Engineer: The target is a DsrE family protein from a Theionarchaea archaeon, possibly just one domain of it: MRIGIMLLTGPYQCESSDTVLHVVEAFLRKGHIVEGVFLFMDGVYNMNKYVNPSGERSIVELMDRVGERVPITACSACAQFRGMKKEFSTKNITLGGLGDLVRLMQKCDRFLVFGG

The starting design is an 80-residue minibinder: GLPEEFLRALRRFRASGGSDGPSELIDRVLDKNLAFLRIPPGASREEIRELARAAFAAADDDNEEEDEELIDILAEAASQ

Computed backbone of the complex, before any changes:
Amino acid sequence: MRIGIMLLTGPYQCESSDTVLHVVEAFLRKGHIVEGVFLFMDGVYNMNKYVNPSGERSIVELMDRVGERVPITACSACAQFRGMKKEFSTKNITLGGLGDLVRLMQKCDRFLVFGG
Amino acid sequence: GLPEEFLRALRRFRASGGSDGPSELIDRVLDKNLAFLRIPPGASREEIRELARAAFAAADDDNEEEDEELIDILAEAASQ
Repeated sequence: MRIGIMLLTGPYQCESSDTVLHVVEAFLRKGHIVEGVFLFMDGVYNMNKYVNPSGERSIVELMDRVGERVPITACSACAQFRGMKKEFSTKNITLGGLGDLVRLMQKCDRFLVFGG
Repeated sequence: GLPEEFLRALRRFRASGGSDGPSELIDRVLDKNLAFLRIPPGASREEIRELARAAFAAADDDNEEEDEELIDILAEAASQ
């Protein structure tokens, strides 16, 4: 089955980033295709390498590791509204827009939205 | 529902930078028989199962066994 994911909230804001990390791994392990993850609104904070509080598990590094296996796109306009520069992004997450989201959704059988 | 809130977010986002609005992009998404599921923070296992079954039934693509596998994964992940 082909699955697309949207994440609306940042790391440590609620459990949704952790849920996405878990379900992507579980979907891949069960032989499903994760077509991509789209970081939207506050979800763009999951790409920001400077969000790395001491004493906490690094969600941004874990999300970047998922980006090695699954395309992850962060909304460029959402990042701009939040004062994020392109160099804030981790290695395996790309900036993109609404067209990338539509193309992702068109590939999927199921589309899951977390957060919000 | 989930599609309404999602479409509202897309329209608001598009309006900040669009010319005639996002209708073509949204129309292409709406024409696809795509099951949308929004999982709110703090949803219980039972709430997730109910939401996911309703959302995935809308696809009407005879994937009931695979859907139950996805639902089980989603419900367990949300409980931590």

How does it sit?

Analyst: The binder's strand, residues 35 to 37, pairs with the target strand at F111 and V113. Its first two helices lie against the target helix bearing V102 and M105, while helix 4 meets target M1, F27 and H32. Binder D61 and D67 form salt bridges with target R110. All structures and binding effects here are computed predictions, not experimental findings.

Engineer: Binder E66, in helix 4, rests against target M1. Is E66M predicted to bind weaker or stronger?

Analyst: Probably neither; the predictions are roughly equal. Methionine keeps M1 and adds target H32, but binder E69 loses target K30, so the changes may cancel.

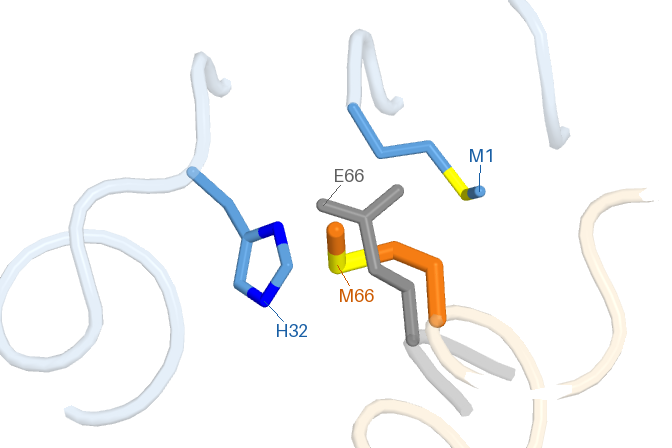
E66M beside target M1 and H32, with the old side chain gray, the new one orange and target residues blue. In every panel, a dashed line is a polar contact in that particular model; some don't hold up in repeat predictions, and the text doesn't count them.

Engineer: Binder loop residue L34 touches target M105 and the stretch from C108 to F111. Does L34M undermine the baseline?

Analyst: No, it keeps pace in the prediction. Methionine retains only M105, suggesting that a long hydrophobic side chain reaching that residue suffices.

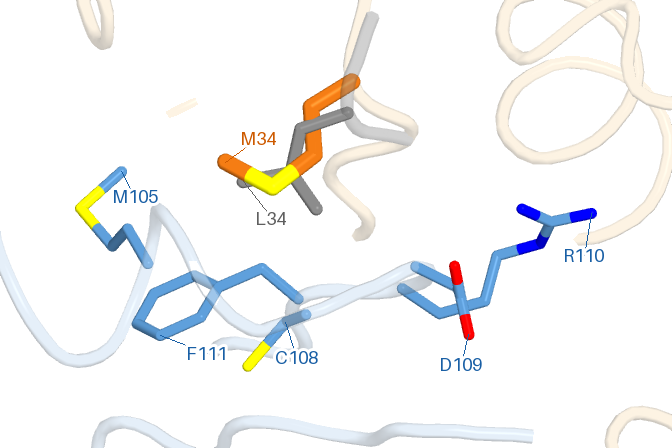
L34M with target M105 and C108 through F111.

Engineer: In binder helix 4, L70 contacts target M1, I3, F27 and H32. Is predicted binding gained or reduced with L70A?

Analyst: Neither; predicted binding is about unchanged. Alanine still meets M1 and F27, and binder L74 and A77 pick up target V23, perhaps compensating for the lost bulk.

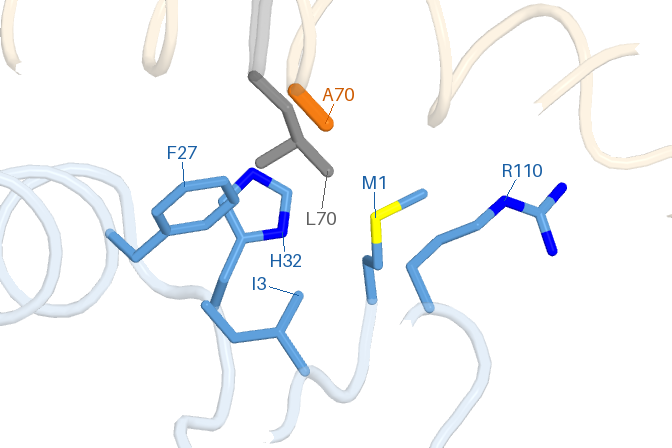
L70A with target M1, I3, F27, H32 and R110.

Engineer: I26, in binder helix 2, has no steady target contact. Does I26V outperform the baseline?

Analyst: Yes, it is predicted to, and it becomes the baseline. Both the valine and binder F13 now touch target V102. The smaller side chain may let these helices settle against that hydrophobic spot.

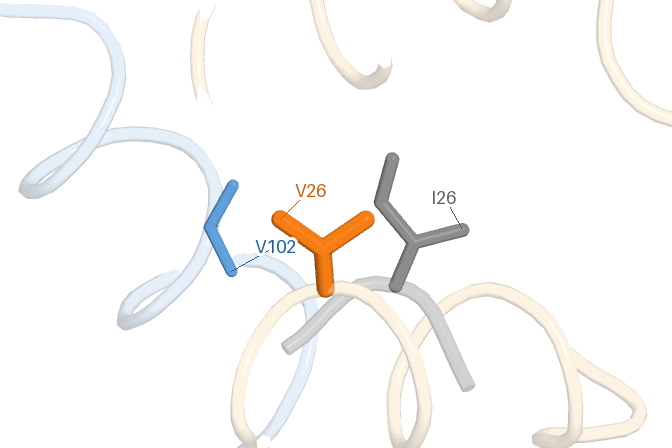
I26V near target V102, with the old binder laid onto the new pose.

Engineer: Binder loop residue N63 lies against target M1. I need something at least as good as the baseline. Does N63R clear that bar?

Analyst: Yes, its predicted binding matches, though the baseline stays. Arginine keeps M1 and forms a salt bridge with target D109. Competition from water may leave that charge pair worth little.

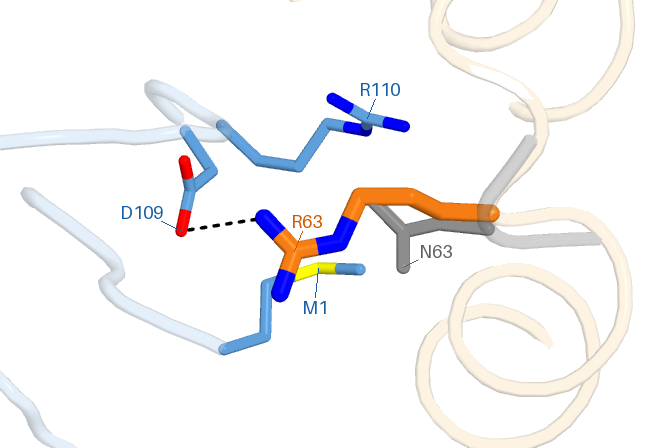
N63R with target M1, D109 and R110.

Engineer: I73, in binder helix 4, sits against target V23, A26, F27 and K30. Should I prioritize I73F?

Analyst: No, predicted binding falls sharply. The ring trades V23 for target H32, while binder E69 loses its hydrogen bond to H32 and its contact with K30. Phenylalanine is probably too bulky to fit between these helices without disturbing its neighbors.

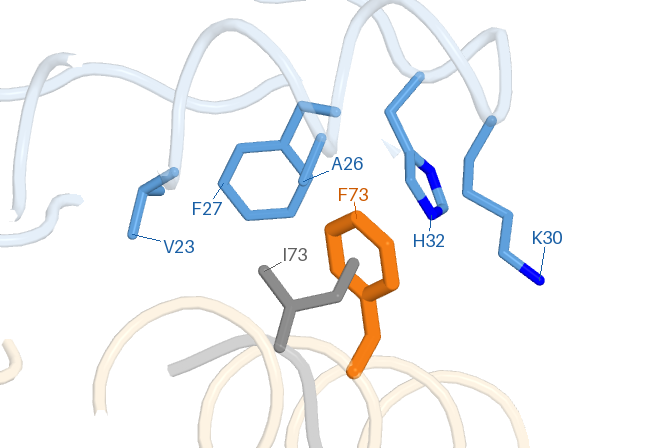
I73F with target V23, A26, F27, K30 and H32.

Engineer: F56, in binder helix 3, leans on target R110 and L112. Is F56D expected to bind weaker or stronger?

Analyst: Much weaker, by the prediction. Aspartate makes a salt bridge with R110 but gives up L112, and binder F13 and P41 also lose contacts. A charge pair apparently cannot replace a ring covering hydrophobic surface, and the binder's own core may suffer too.

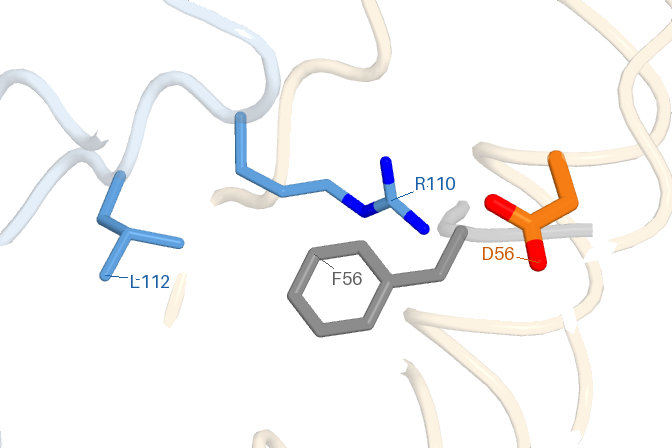
F56D with target R110 and L112.

Engineer: L2, in binder helix 1, only grazes target M105. Does L2A undermine the baseline?

Analyst: Yes, predicted binding drops. Alanine just brushes target L8, and binder F13 loses target V102. Such faint contacts at position 2 explain little; leucine may help hold helix 1 in place.

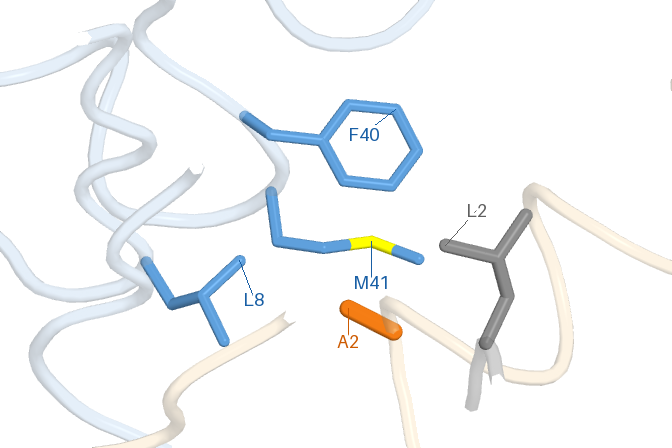
L2A with target L8, F40 and M41, the old binder laid onto the new pose.

Engineer: A35, on the binder strand, touches target R110 and hydrogen-bonds to the F111 backbone. Is computed binding gained or reduced with A35I?

Analyst: Gained, by the prediction, so A35I joins I26V in the baseline. Isoleucine keeps those contacts and adds target L112 and a backbone bond to V113. The pose shifts, bringing binder L2 and F6 onto target L8 while F13 leaves V102. Beta-branched side chains favor strands, so isoleucine plausibly firms up the pairing while covering L112.

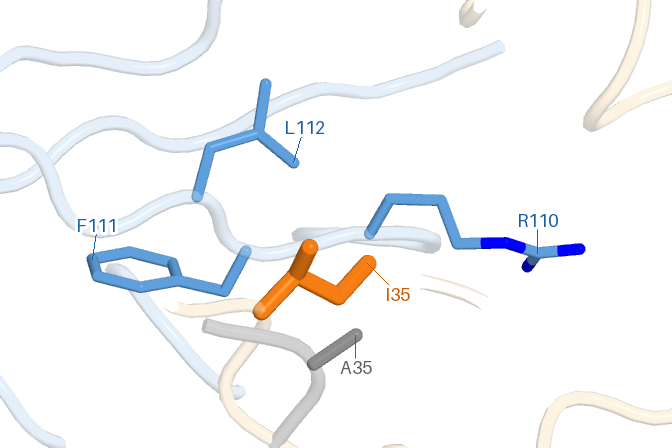
A35I with target R110, F111 and L112, the old binder laid onto the new pose.

Engineer: E64, in binder helix 4, makes no lasting target contact. Does E64D outperform the baseline?

Analyst: No, they are predicted to perform alike. Aspartate also stays clear of the target and keeps the same charge, so presumably little changes.

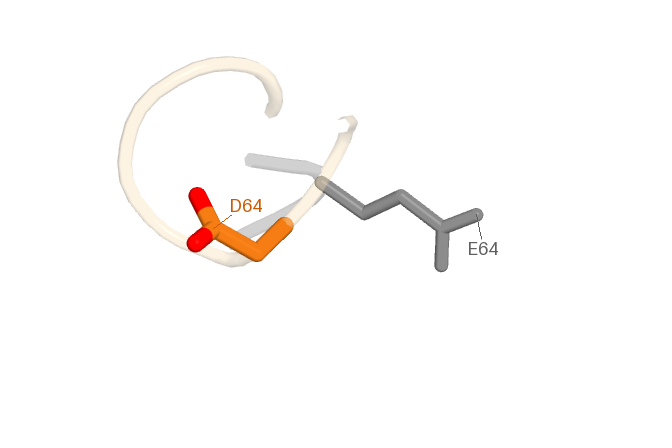
E64D, with no target residue close enough to draw.

Engineer: Binder L34 now nestles against target M105, F111 and V113. Does L34P at least match the baseline?

Analyst: No, it falls far short in the prediction. Proline holds no steady contact, the pose shifts, and binder F6 leaves target L8 and F40. Besides losing leucine's reach, proline restricts the backbone, which may distort the entry to the strand.

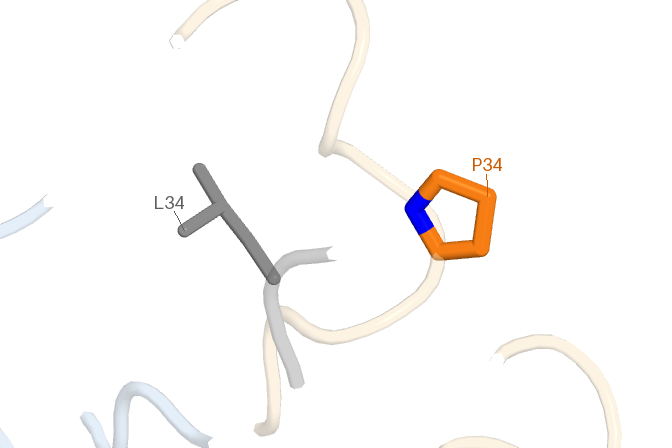
L34P, with the old binder laid onto the new pose and no target residue close enough to draw.

Engineer: P3, in binder helix 1, has no regular contact with the target. Should I prioritize P3R?

Analyst: Yes, predicted binding rises, and P3R is carried into the baseline. Arginine makes no steady contact either, so the contacts don't explain it. An effect on the start of the helix or on overall charge is possible.

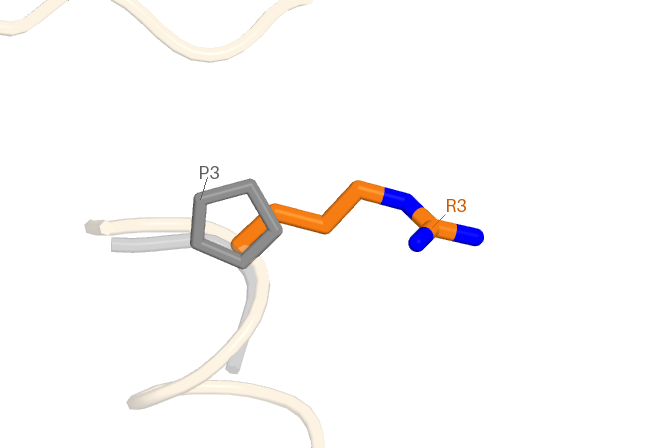
P3R, with no target residue close enough to draw.

Engineer: Back to binder L34, still against target M105, F111 and V113. Is L34A predicted to bind weaker or stronger?

Analyst: Weaker, as modelled. Alanine loses M105 and only skims the other two, and binder K32 loses its hydrogen bond to the target C108 backbone. With methionine tolerated in the earlier pose and proline costly, this position seems to need hydrophobic length.

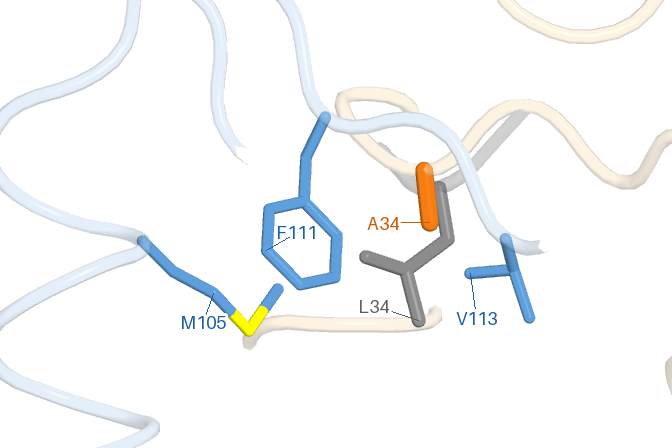
L34A with target M105, F111 and V113.

Engineer: L74, in binder helix 4, contacts target V23, F27, L112 and F114. Does L74I undermine the baseline?

Analyst: No, predicted binding holds level. Isoleucine keeps only F27. The contacts don't show why losing the rest costs so little, though the side chain remains equally large and hydrophobic.

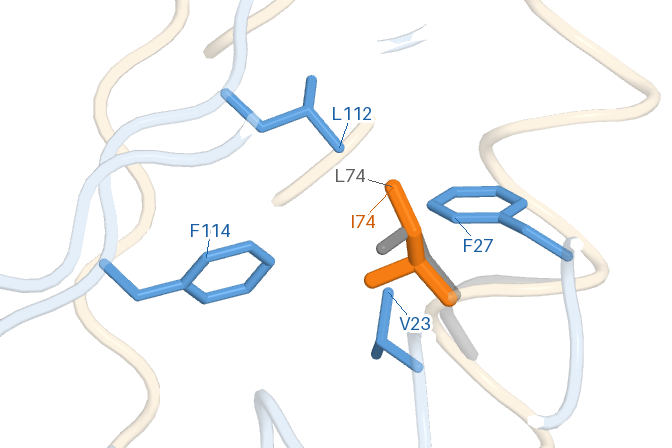
L74I with target V23, F27, L112 and F114.

Engineer: Binder loop residue D20 has no steady partner on the target. Is modelled binding gained or reduced with D20H?

Analyst: Neither, according to the prediction. Histidine finds no partner either, so this position probably matters little to the interface.

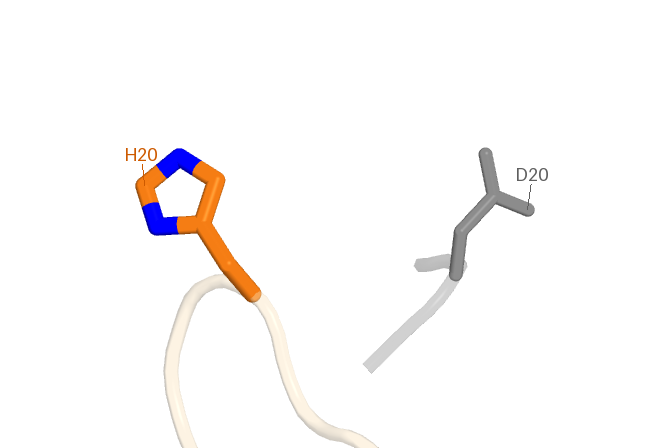
D20H, with the old binder laid onto the new pose and no target residue close enough to draw.

Engineer: L25, in binder helix 2, rests on target L98 and G99. Does L25A outperform the baseline?

Analyst: No, their predicted binding is similar. Alanine lets go of G99 but still reaches L98, so leucine's extra bulk seems dispensable here.

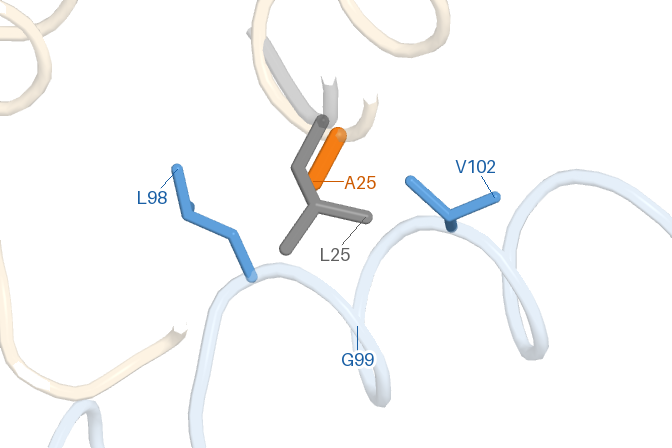
L25A with target L98, G99 and V102.

Engineer: A9, in binder helix 1, touches target F40 and M41. Is A9V at least as good as the baseline?

Analyst: Yes, it is predicted to match without displacing it. Valine meets the same two residues, suggesting there is room for it but nothing more to grip.

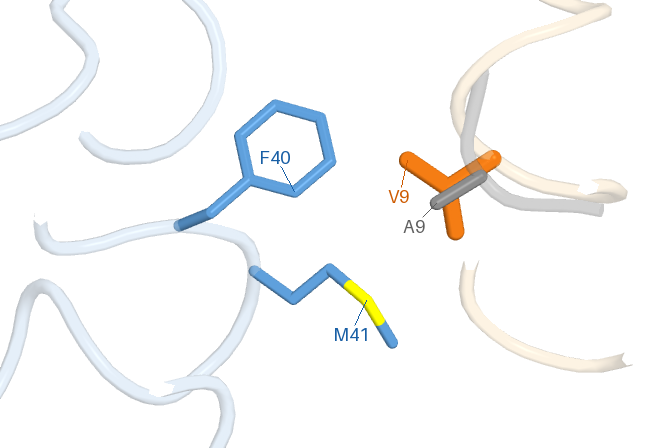
A9V with target F40 and M41.

Engineer: Binder loop residue D61 lies against target R110 and forms a salt bridge with it. Should I prioritize D61E?

Analyst: No particular reason to; predicted binding is about unchanged. Glutamate makes no steady contact, and binder K32 loses its bond to target C108. The bridge may be expendable because binder D67 also pairs with R110.

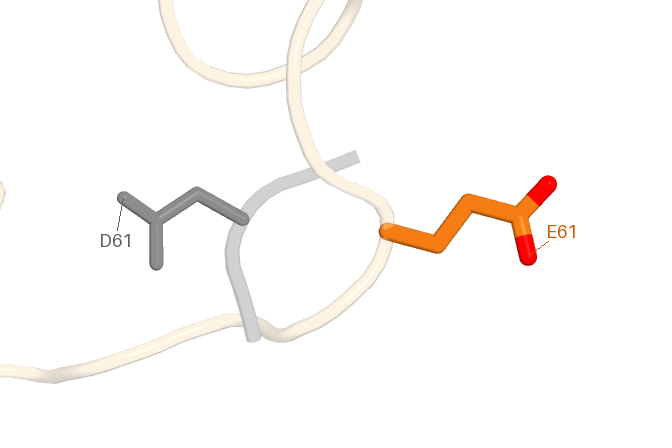
D61E, with the old binder laid onto the new pose and no target residue close enough to draw.

Engineer: Which design comes out best overall?

Analyst: The one carrying P3R+I26V+A35I, predicted to bind far better than the start, with a confidently modelled interface: GLREEFLRALRRFRASGGSDGPSELVDRVLDKNLIFLRIPPGASREEIRELARAAFAAADDDNEEEDEELIDILAEAASQ

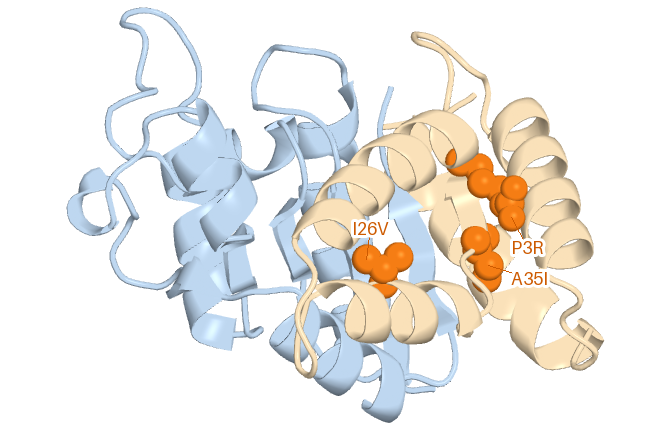
The final complex, with the target pale blue, the binder pale orange and side chains that differ from the start as orange spheres.

Engineer: What does this target want from a binder?

Analyst: The predictions favor a strand paired with target F111 and V113, flanked by hydrophobic side chains. On the binder, that means a long one at 34 reaching target M105, isoleucine at 35 and phenylalanine at 56 covering target L112, and isoleucine at 73 against target A26 and F27. Binder F6, L10 and F13 also gather around target F40, though no round changes them.

The predictions also favor leucine at binder position 2, arginine at 3 and valine at 26, for less certain reasons, since the last two make no steady contact in the final design. Binder positions 25 and 70 tolerate alanine, and neither adding a salt bridge at 63 nor losing one at 61 matters much. The predictions argue against proline or alanine at 34, alanine at 2, aspartate at 56 and a bulky ring at 73.